A tryptophan sits on a strand of the target, 6-phosphogluconolactonase from an unclassified Candidatus Eisenbacteria, in a surface it shares with histidines, small nonpolar residues and several charged side chains. Facing it is a 75-residue minibinder. Nothing here is measured: the structures and the outcomes alike are computed predictions.

Target sequence: MPAHVFEDADALAAAAAERVVAAAGEAIAARGRFDLGLSGGTTPAGLYRRLGGAWRERVDWGRVRVWFADERAVPPGDPQSAFRLARETLIDPAGVPARNVHRMKGEYPDLAVAVAEYEAHLVAPLDLLVLGVGPDGHTASLFPGSPLLAERSRRVGLVEDSPKPPPRRITVTPRVLDEARVVLVLATGPEKAAAVARALEGEAAPNEVPARLVRGRDWYIDRAAASGLRRAG

Starting binder: GLTPKERLKEIKDVVVEALARQTKNIMEFIERVEAGELPHLSEEEAEEELKGREEFKQIILDLINELMAMIAAAP

Predicted starting complex, target first:
């Protein structure tokens, strides 16, 4: 599938919100619920603000379960927490029932316990997974060279040595990316242009460019992030 | 044989498996309530049952934390 290129971050966020609304309607009609996976970051935050704001009435949030693609090893109130971002921009404004919110417990003293707990919850494919892309080509907390890129059995893994601070993180694995019904990959800004080009038009293996794991999924990018693409534009 | 630290780590692994099972138990209970499979339970009764399951999960978590402290102190 070709990338969807938008004039700017605002146009991207509106289009991504429409995509989420459509997927939610389809999942609820088919299965009675919508399992939504979230990432942190500035581009996904724009999407969440729209879903928790003007789009709030377009989704039956009582039937939504919220999951996370990754989390930093910080308390849930920390400014770096993906959960805090989602709570403030979407979960609380939309009124998602607390029992339906499945955060990764980054504050646990033993993160292997947090991983085991989360994997016990996450037993079915996500209906839609929101991902970003880092300048180094990572997605979720699946970094270049990570042994987790070869994980084919477990759905959740522990990152001990992230090249970006903080070094410890909990992440979904390639299995979850593969199983997700819809994967929505968001990238904005010129600093993402090289990573986007390598992911969509490059020849490297996912071990070198992890975002290539999702290169065939739904990419929503702004004009600046698309500036390195040769074929798209 | 195993050292005391190694034995404690084996015990912790078993308790972590119990945590995983209790976590699944809670999830399955919620799904059955939402699917209407437990019609004899009122909303209040379902909430009280869920509370008990969450309290037991917390006991398992507390035990894991205690085992971690013992492992850290073991030679």
């Amino acid at each position: 599938m070709p990338a969807h290129v938008f004039e700017d971050a605002d146009a991207l966020a509106a289009a991504a919100a429409e995509r989420v609304v459509a997927a939610a309607g389809e999942a609820i009609a088919a299965r009675g619920r919508f399992d939504l996976g979230l990432s942190g970051g500035t581009t996904p935050a724009g999407l969440y603000r729209r879903l928790g704001g003007a789009w709030r009435e377009r989704v039956d949030w009582g039937r939504v379960r919220v999951w996370f693609a990754d989390e930093r090893a910080v308390p849930p109130g920390d400014p770096q927490s993906a959960f805090r971002l989602a709570r403030e921009t979407l979960i609380d404004p939309a009124g998602v029932p607390a029992r339906n919110v499945h955060r990764m417990k980054g504050e646990y003293p033993d993160l292997a316990v947090a991983v085991a707990e989360y994997e016990a919850h996450l037993v079915a494919p996500l209906d839609l997974l929101v991902l970003g892309v880092g300048p180094d080509g990572h997605t979720a907390s699946l970094f270049p060279g990570s042994p987790l890129l070869a994980e084919r059995s477990r759905r959740v893994g522990l990152v001990e040595d992230s090249p970006k601070p903080p070094p410890r993180r909990i992440t979904v694995t390639p299995r979850v990316l593969d199983e997700a019904r819809v994967v929505l990959v968001l990238a904005t800004g010129p600093e993402k242009a090289a990573a986007v080009a390598r992911a969509l038009e490059g020849e490297a293996a996912p071990n070198e460019v992890p975002a290539r794991l999702v290169r065939g999924r739904d990419w929503y990018i702004d004009r600046a992030a698309a500036s390195g693409l040769r074929r798209a534009g | 044989g195993l050292t005391p630290k190694e034995r404690l780590k084996e015990i912790k692994d078993v308790v972590v498996e119990a945590l995983a099972r209790q976590t699944k138990n809670i999830m399955e209970f919620i799904e059955r309530v939402e699917a209407g499979e437990l019609p004899h339970l009122s909303e209040e009764e379902a909430e009280e049952e869920l509370k008990g399951r969450e309290e037991f999960k917390q006991i398992i978590l507390d035990l894991i934390n205690e085992l971690m402290a013992m492992i850290a102190a073991a030679p």

On the binder's first helix, Met27 lies against that tryptophan, Trp67, and Thr23 meets the target's Glu117, Ala120 and His121. Binder Lys12, Glu31 and Glu34 form salt bridges with target Asp110, Arg65 and Arg99, respectively. From the second helix, Lys57 pairs with target Glu117, while Leu61, Ile64 and Met68 cover the target's surface from Tyr108 to Val113. This binder is the first working design.

Trial 1 makes I64M, and predicted binding is weaker. Ile64 rests against target Val113, whereas the methionine variant cannot be placed reliably. A compact, branched side chain may suit this spot better than a flexible one, though there are no new contacts to judge by.

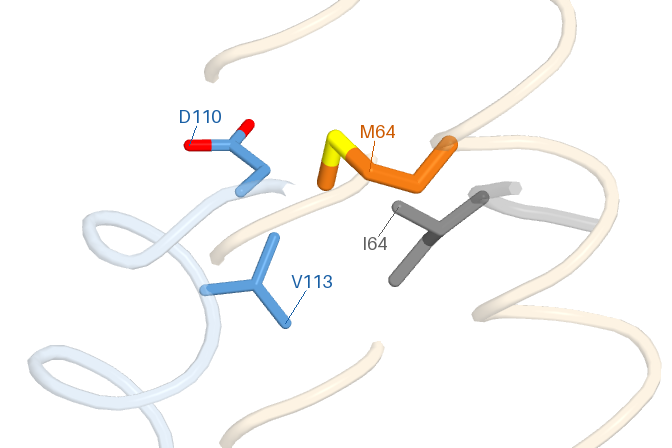
I64M near target Asp110 and Val113, with the old side chain in gray, the new one in orange and target residues in blue. The close-ups each come from a single predicted structure, whose polar contacts are dashed; the text follows the consensus of the predictions, so the two can differ.

Trial 2, E31Q, lowers predicted affinity. Glu31 lies along target Arg65 and pairs with its charge. Glutamine has nearly the same shape but is neutral, and with it the binder's position becomes uncertain, which suggests that the charge matters.

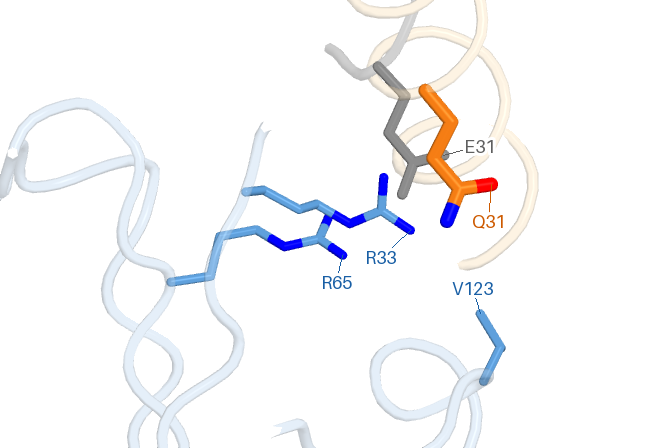
E31Q with target Arg33, Arg65 and Val123.

With I30Q+M68I in trial 3, the modelled interface improves greatly. Ile30 has no consistent partner, while Gln30 grazes target Arg99. Met68 covers target Pro109 and Asp110, while Ile68 only brushes Asp110. These light contacts do not explain so large a gain, and neither change can be credited alone. Both enter the working design.

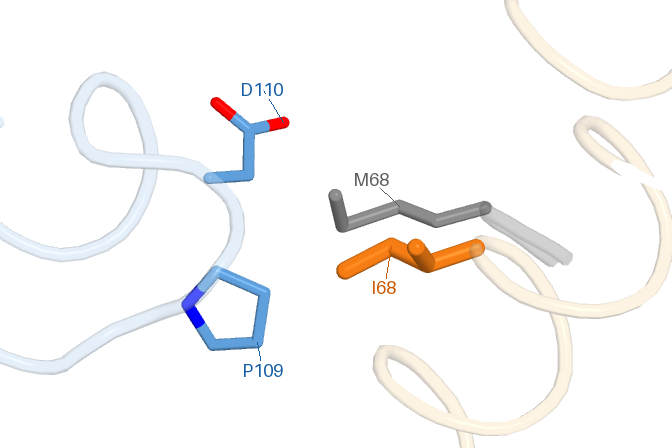
M68I beside target Pro109 and Asp110.

In trial 4, T23Y makes predicted binding much weaker. Thr23 fits against Glu117 and His121 on a target helix, and no dependable arrangement emerges for the tyrosine variant. The ring probably needs more room than this part of the interface offers.

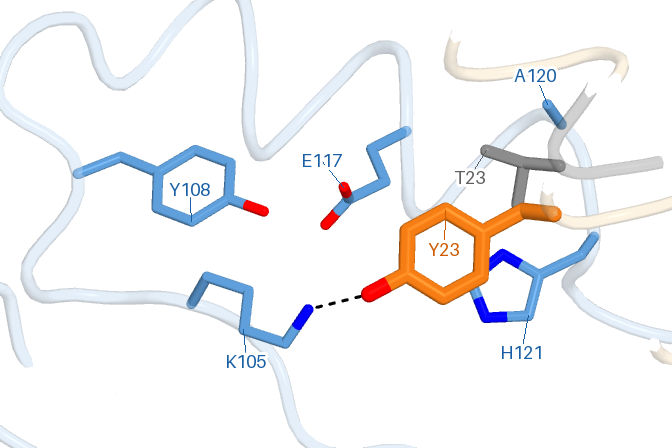
T23Y among target Lys105, Tyr108, Glu117, Ala120 and His121.

Trial 5 combines A20E+I68L, and the modelled interaction gets far weaker. Glu20 presses on target Ala116 and Ala120, which alanine only skims, and Leu68 makes fuller contact with target Asp110. Binder Gln30 gains a hydrogen bond to the backbone of target Arg99, but binder Glu34 loses its salt bridge to that arginine. The lost bridge, or a carboxylate set against nonpolar alanines, could outweigh the added contact, though the two changes cannot be separated.

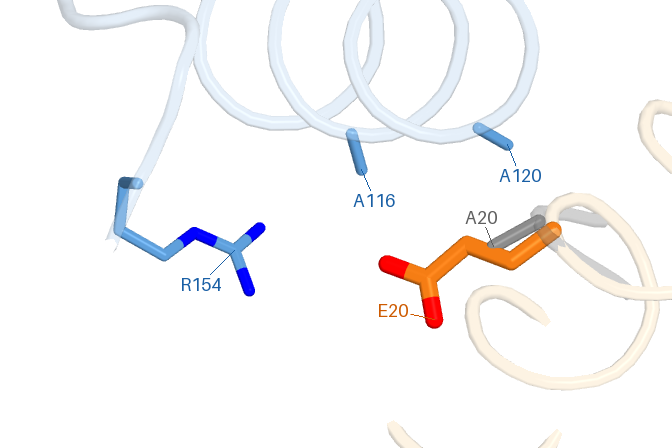
A20E with target Ala116, Ala120 and Arg154.

M27S, in trial 6, is predicted to diminish binding sharply. In the working design Met27 reaches across target Trp67, His102 and His121, but serine hardly reaches even His121. A short, polar side chain presumably leaves those rings uncovered.

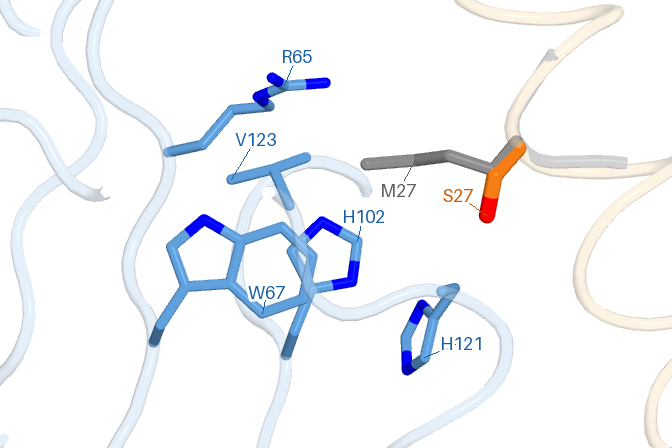
M27S facing target Arg65, Trp67, His102, His121 and Val123.

Trial 7 introduces L19F, and predicted affinity is higher. Leu19, on the first helix, only skims target Val113 and Glu117, whereas phenylalanine settles against both and extends to Tyr108. The broader ring seems to fill space that leucine leaves open. Binder Gln30 also leans on target Arg99 and forms a hydrogen bond with Asn100. Phe19 is carried forward.

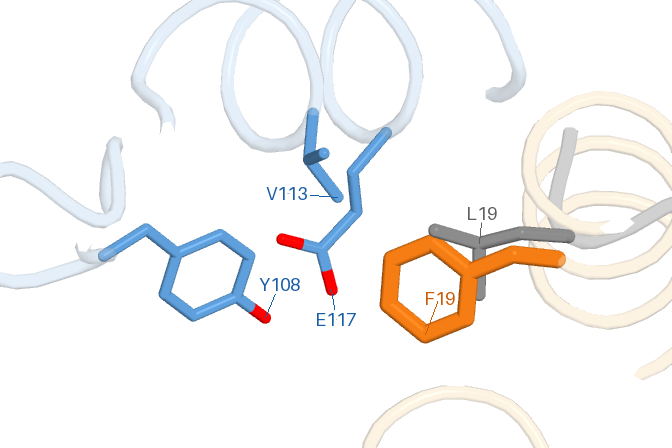
L19F beside target Tyr108, Val113 and Glu117.

With M27F in trial 8, the modelled interaction gets stronger. Methionine at this stage contacts target Trp67 and His121; phenylalanine keeps both and adds Arg65, His102 and Val123. A flat, rigid ring plausibly suits a patch lined with other rings. The gain comes although binder Gln30 loses its hydrogen bond to target Asn100, and Phe27 joins the working design.

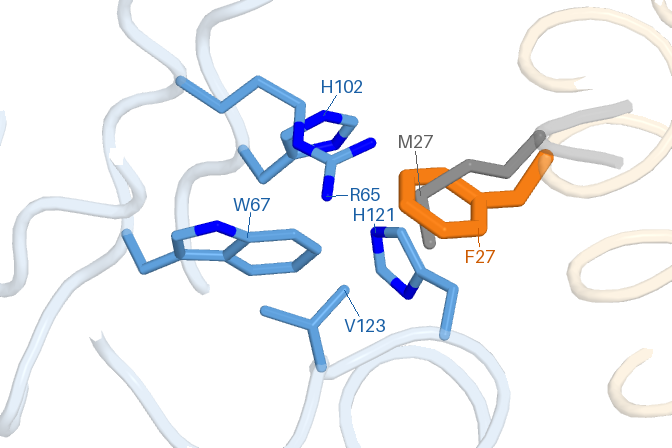
M27F among target Arg65, Trp67, His102, His121 and Val123.

Trial 9, A20M+K24M, gives much lower predicted affinity. On the first helix, Met20 lies more fully on target Ala116 and Ala120 than alanine does, while Met24 retains little of lysine's contact with Ala120. Binder Asn65 picks up target Pro109, but Thr23 parts from target Glu117. As in trial 5, a larger residue at position 20 may disturb how the helix sits, although each trial includes a second change that could be responsible.

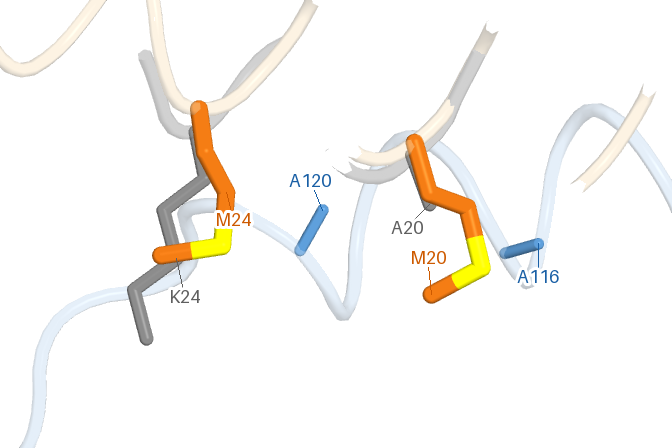
A20M+K24M opposite target Ala116 and Ala120.

Under F27V in trial 10, the modelled interface deteriorates badly. Of the target patch that phenylalanine covers, valine keeps only His121. Farther off, binder Phe19 loses target Tyr108, Glu34 loses its bridge to target Arg99, and Lys57 is no longer near the like charge of target Lys105. Being nonpolar is apparently not enough at position 27 without reach.

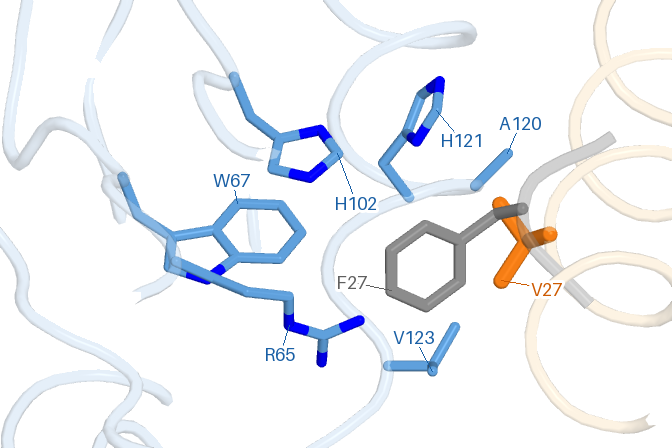
F27V with target Arg65, Trp67, His102, His121 and Val123.

Trial 11 makes E31Y, which is predicted to diminish binding. The salt bridge to target Arg65 disappears, and tyrosine finds no lasting partner. Together with E31Q, this points to negative charge as the useful property at position 31.

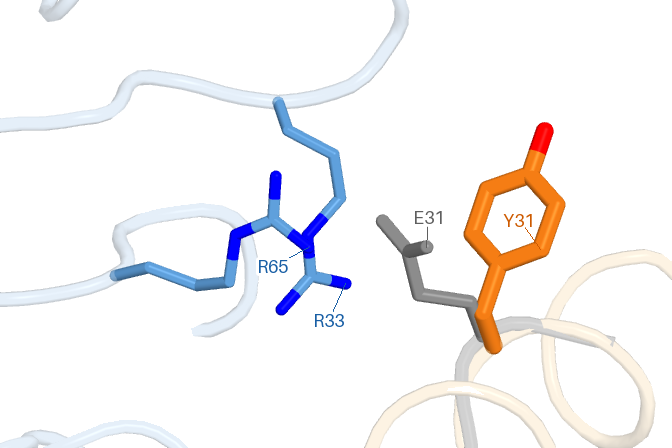
E31Y near target Arg33 and Arg65.

For F27P, trial 12, predicted binding is far weaker. Proline holds on to target His121 but gives up Trp67 and the rest of that patch, and binder Phe19 again loses target Tyr108. Lacking a backbone amide hydrogen, proline may also strain the first helix.

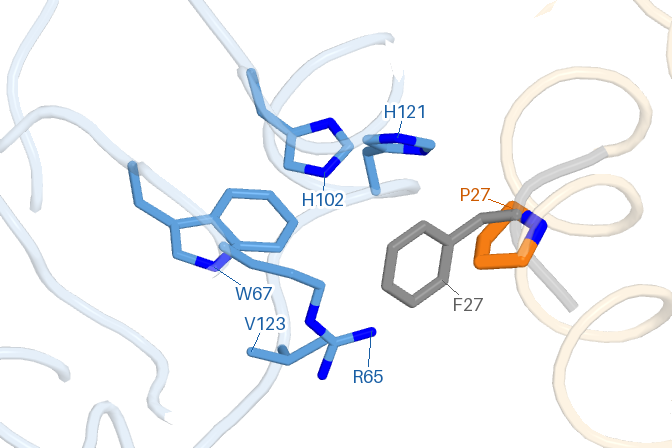
F27P facing target Arg65, Trp67, His102, His121 and Val123.

Trial 13 pairs V16E+L61I, and predicted affinity is much lower. Val16 lightly touches target Val113 and Ala116, and Leu61 rests on target Tyr108, but the variant has no trustworthy placement. A charge beside nonpolar residues could be costly, as could altered branching against the tyrosine, and this trial cannot distinguish them.

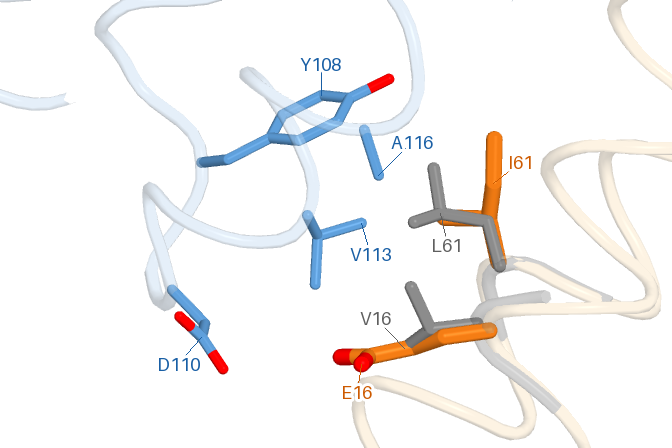
V16E+L61I laid onto the earlier design's pose, with target Tyr108, Asp110, Val113 and Ala116.

In trial 14, F27D leaves the modelled interaction much weaker. Aspartate forms a hydrogen bond with target His121, but the ring's broad contact is gone, and binder Thr23 slips off target Glu117. A polar bond seems a poor exchange for covering the Trp67 patch.

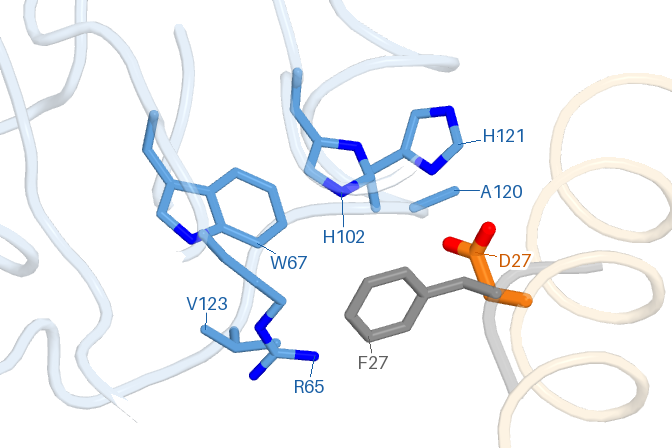
F27D among target Arg65, Trp67, His102, His121 and Val123.

Q30R, in trial 15, leaves predicted binding about the same. Gln30 only grazes target Arg99, while arginine lies against it and brings two positive charges together. Added contact and repulsion may cancel. The working design keeps Gln30.

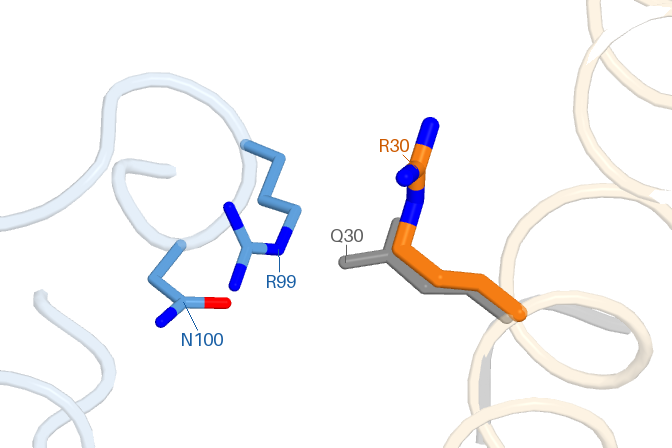
Q30R beside target Arg99 and Asn100.

Trial 16 makes L61F, with predicted affinity essentially unchanged. Phenylalanine preserves leucine's contact with target Tyr108 and also reaches Val113. There appears to be room for a ring here but no clear reward, so Leu61 stays.

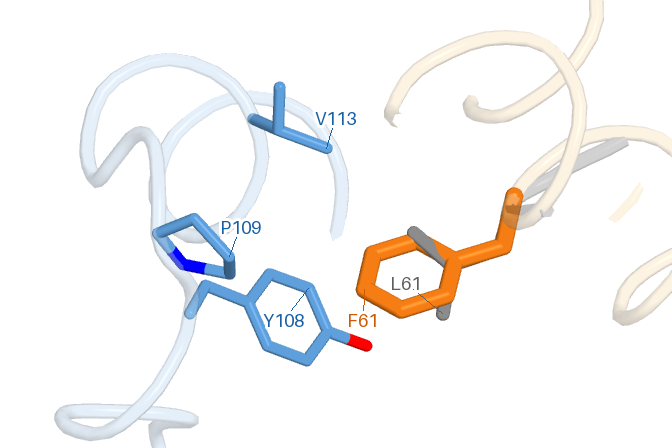
L61F with target Tyr108, Pro109 and Val113.

With I68T in trial 17, the modelled interaction holds steady. Ile68 now rests on target Asp110, and threonine makes no persistent contact, which suggests that this contact contributes little. Ile68 is retained.

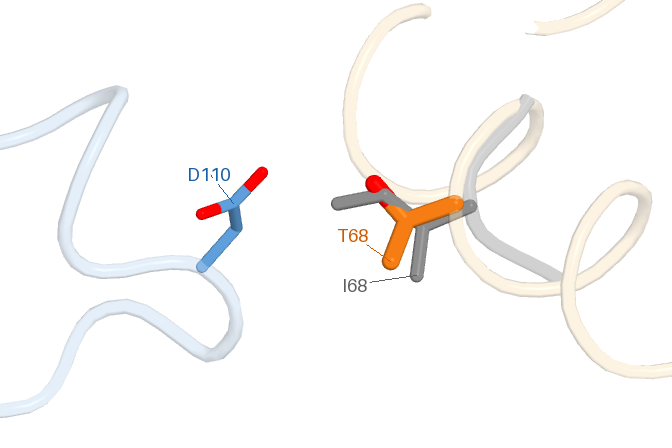
I68T near target Asp110.

The best design overall carries L19F+M27F+I30Q+M68I. Its interface is modelled with confidence, and its predicted binding is far stronger than that of the starting binder.

Final binder: GLTPKERLKEIKDVVVEAFARQTKNIFEFQERVEAGELPHLSEEEAEEELKGREEFKQIILDLINELIAMIAAAP

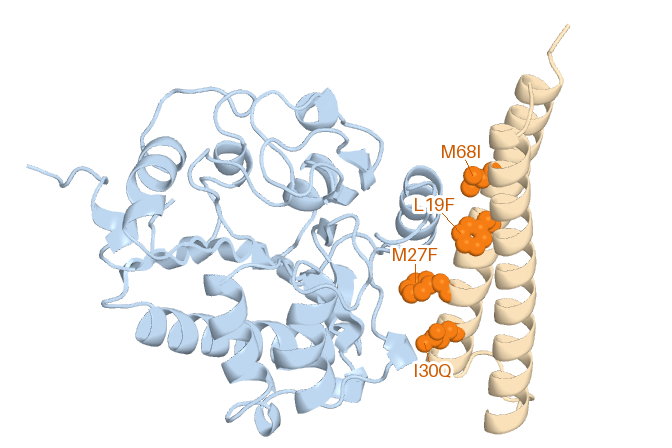
The whole final complex, with the target in pale blue, the binder in pale orange and side chains that differ from the start as orange spheres.

Against this target, the predictions favor a first helix that presents aromatic rings on either side of a small residue. Binder Phe27 covers the target patch around Trp67, Phe19 meets target Tyr108, Val113 and Glu117, and compact Thr23 sits between them. Methionine serves less well at position 27, and serine, valine, proline or aspartate there is very costly, as is tyrosine at 23.

Around this core, the predictions favor an acidic residue at binder position 31, opposite target Arg65. The final model also pairs binder Lys12 with target Asp110, Glu34 with target Arg33 and Arg99, and Lys57 with target Glu117, though no trial changes these positions. On the second helix, isoleucine is preferred to methionine at 64, and leucine or phenylalanine serves at 61. Position 30 accepts glutamine or arginine, and 68 accepts isoleucine or threonine. Larger side chains at 20 and a negative charge at 16 are probably best avoided, although that evidence comes only from paired changes.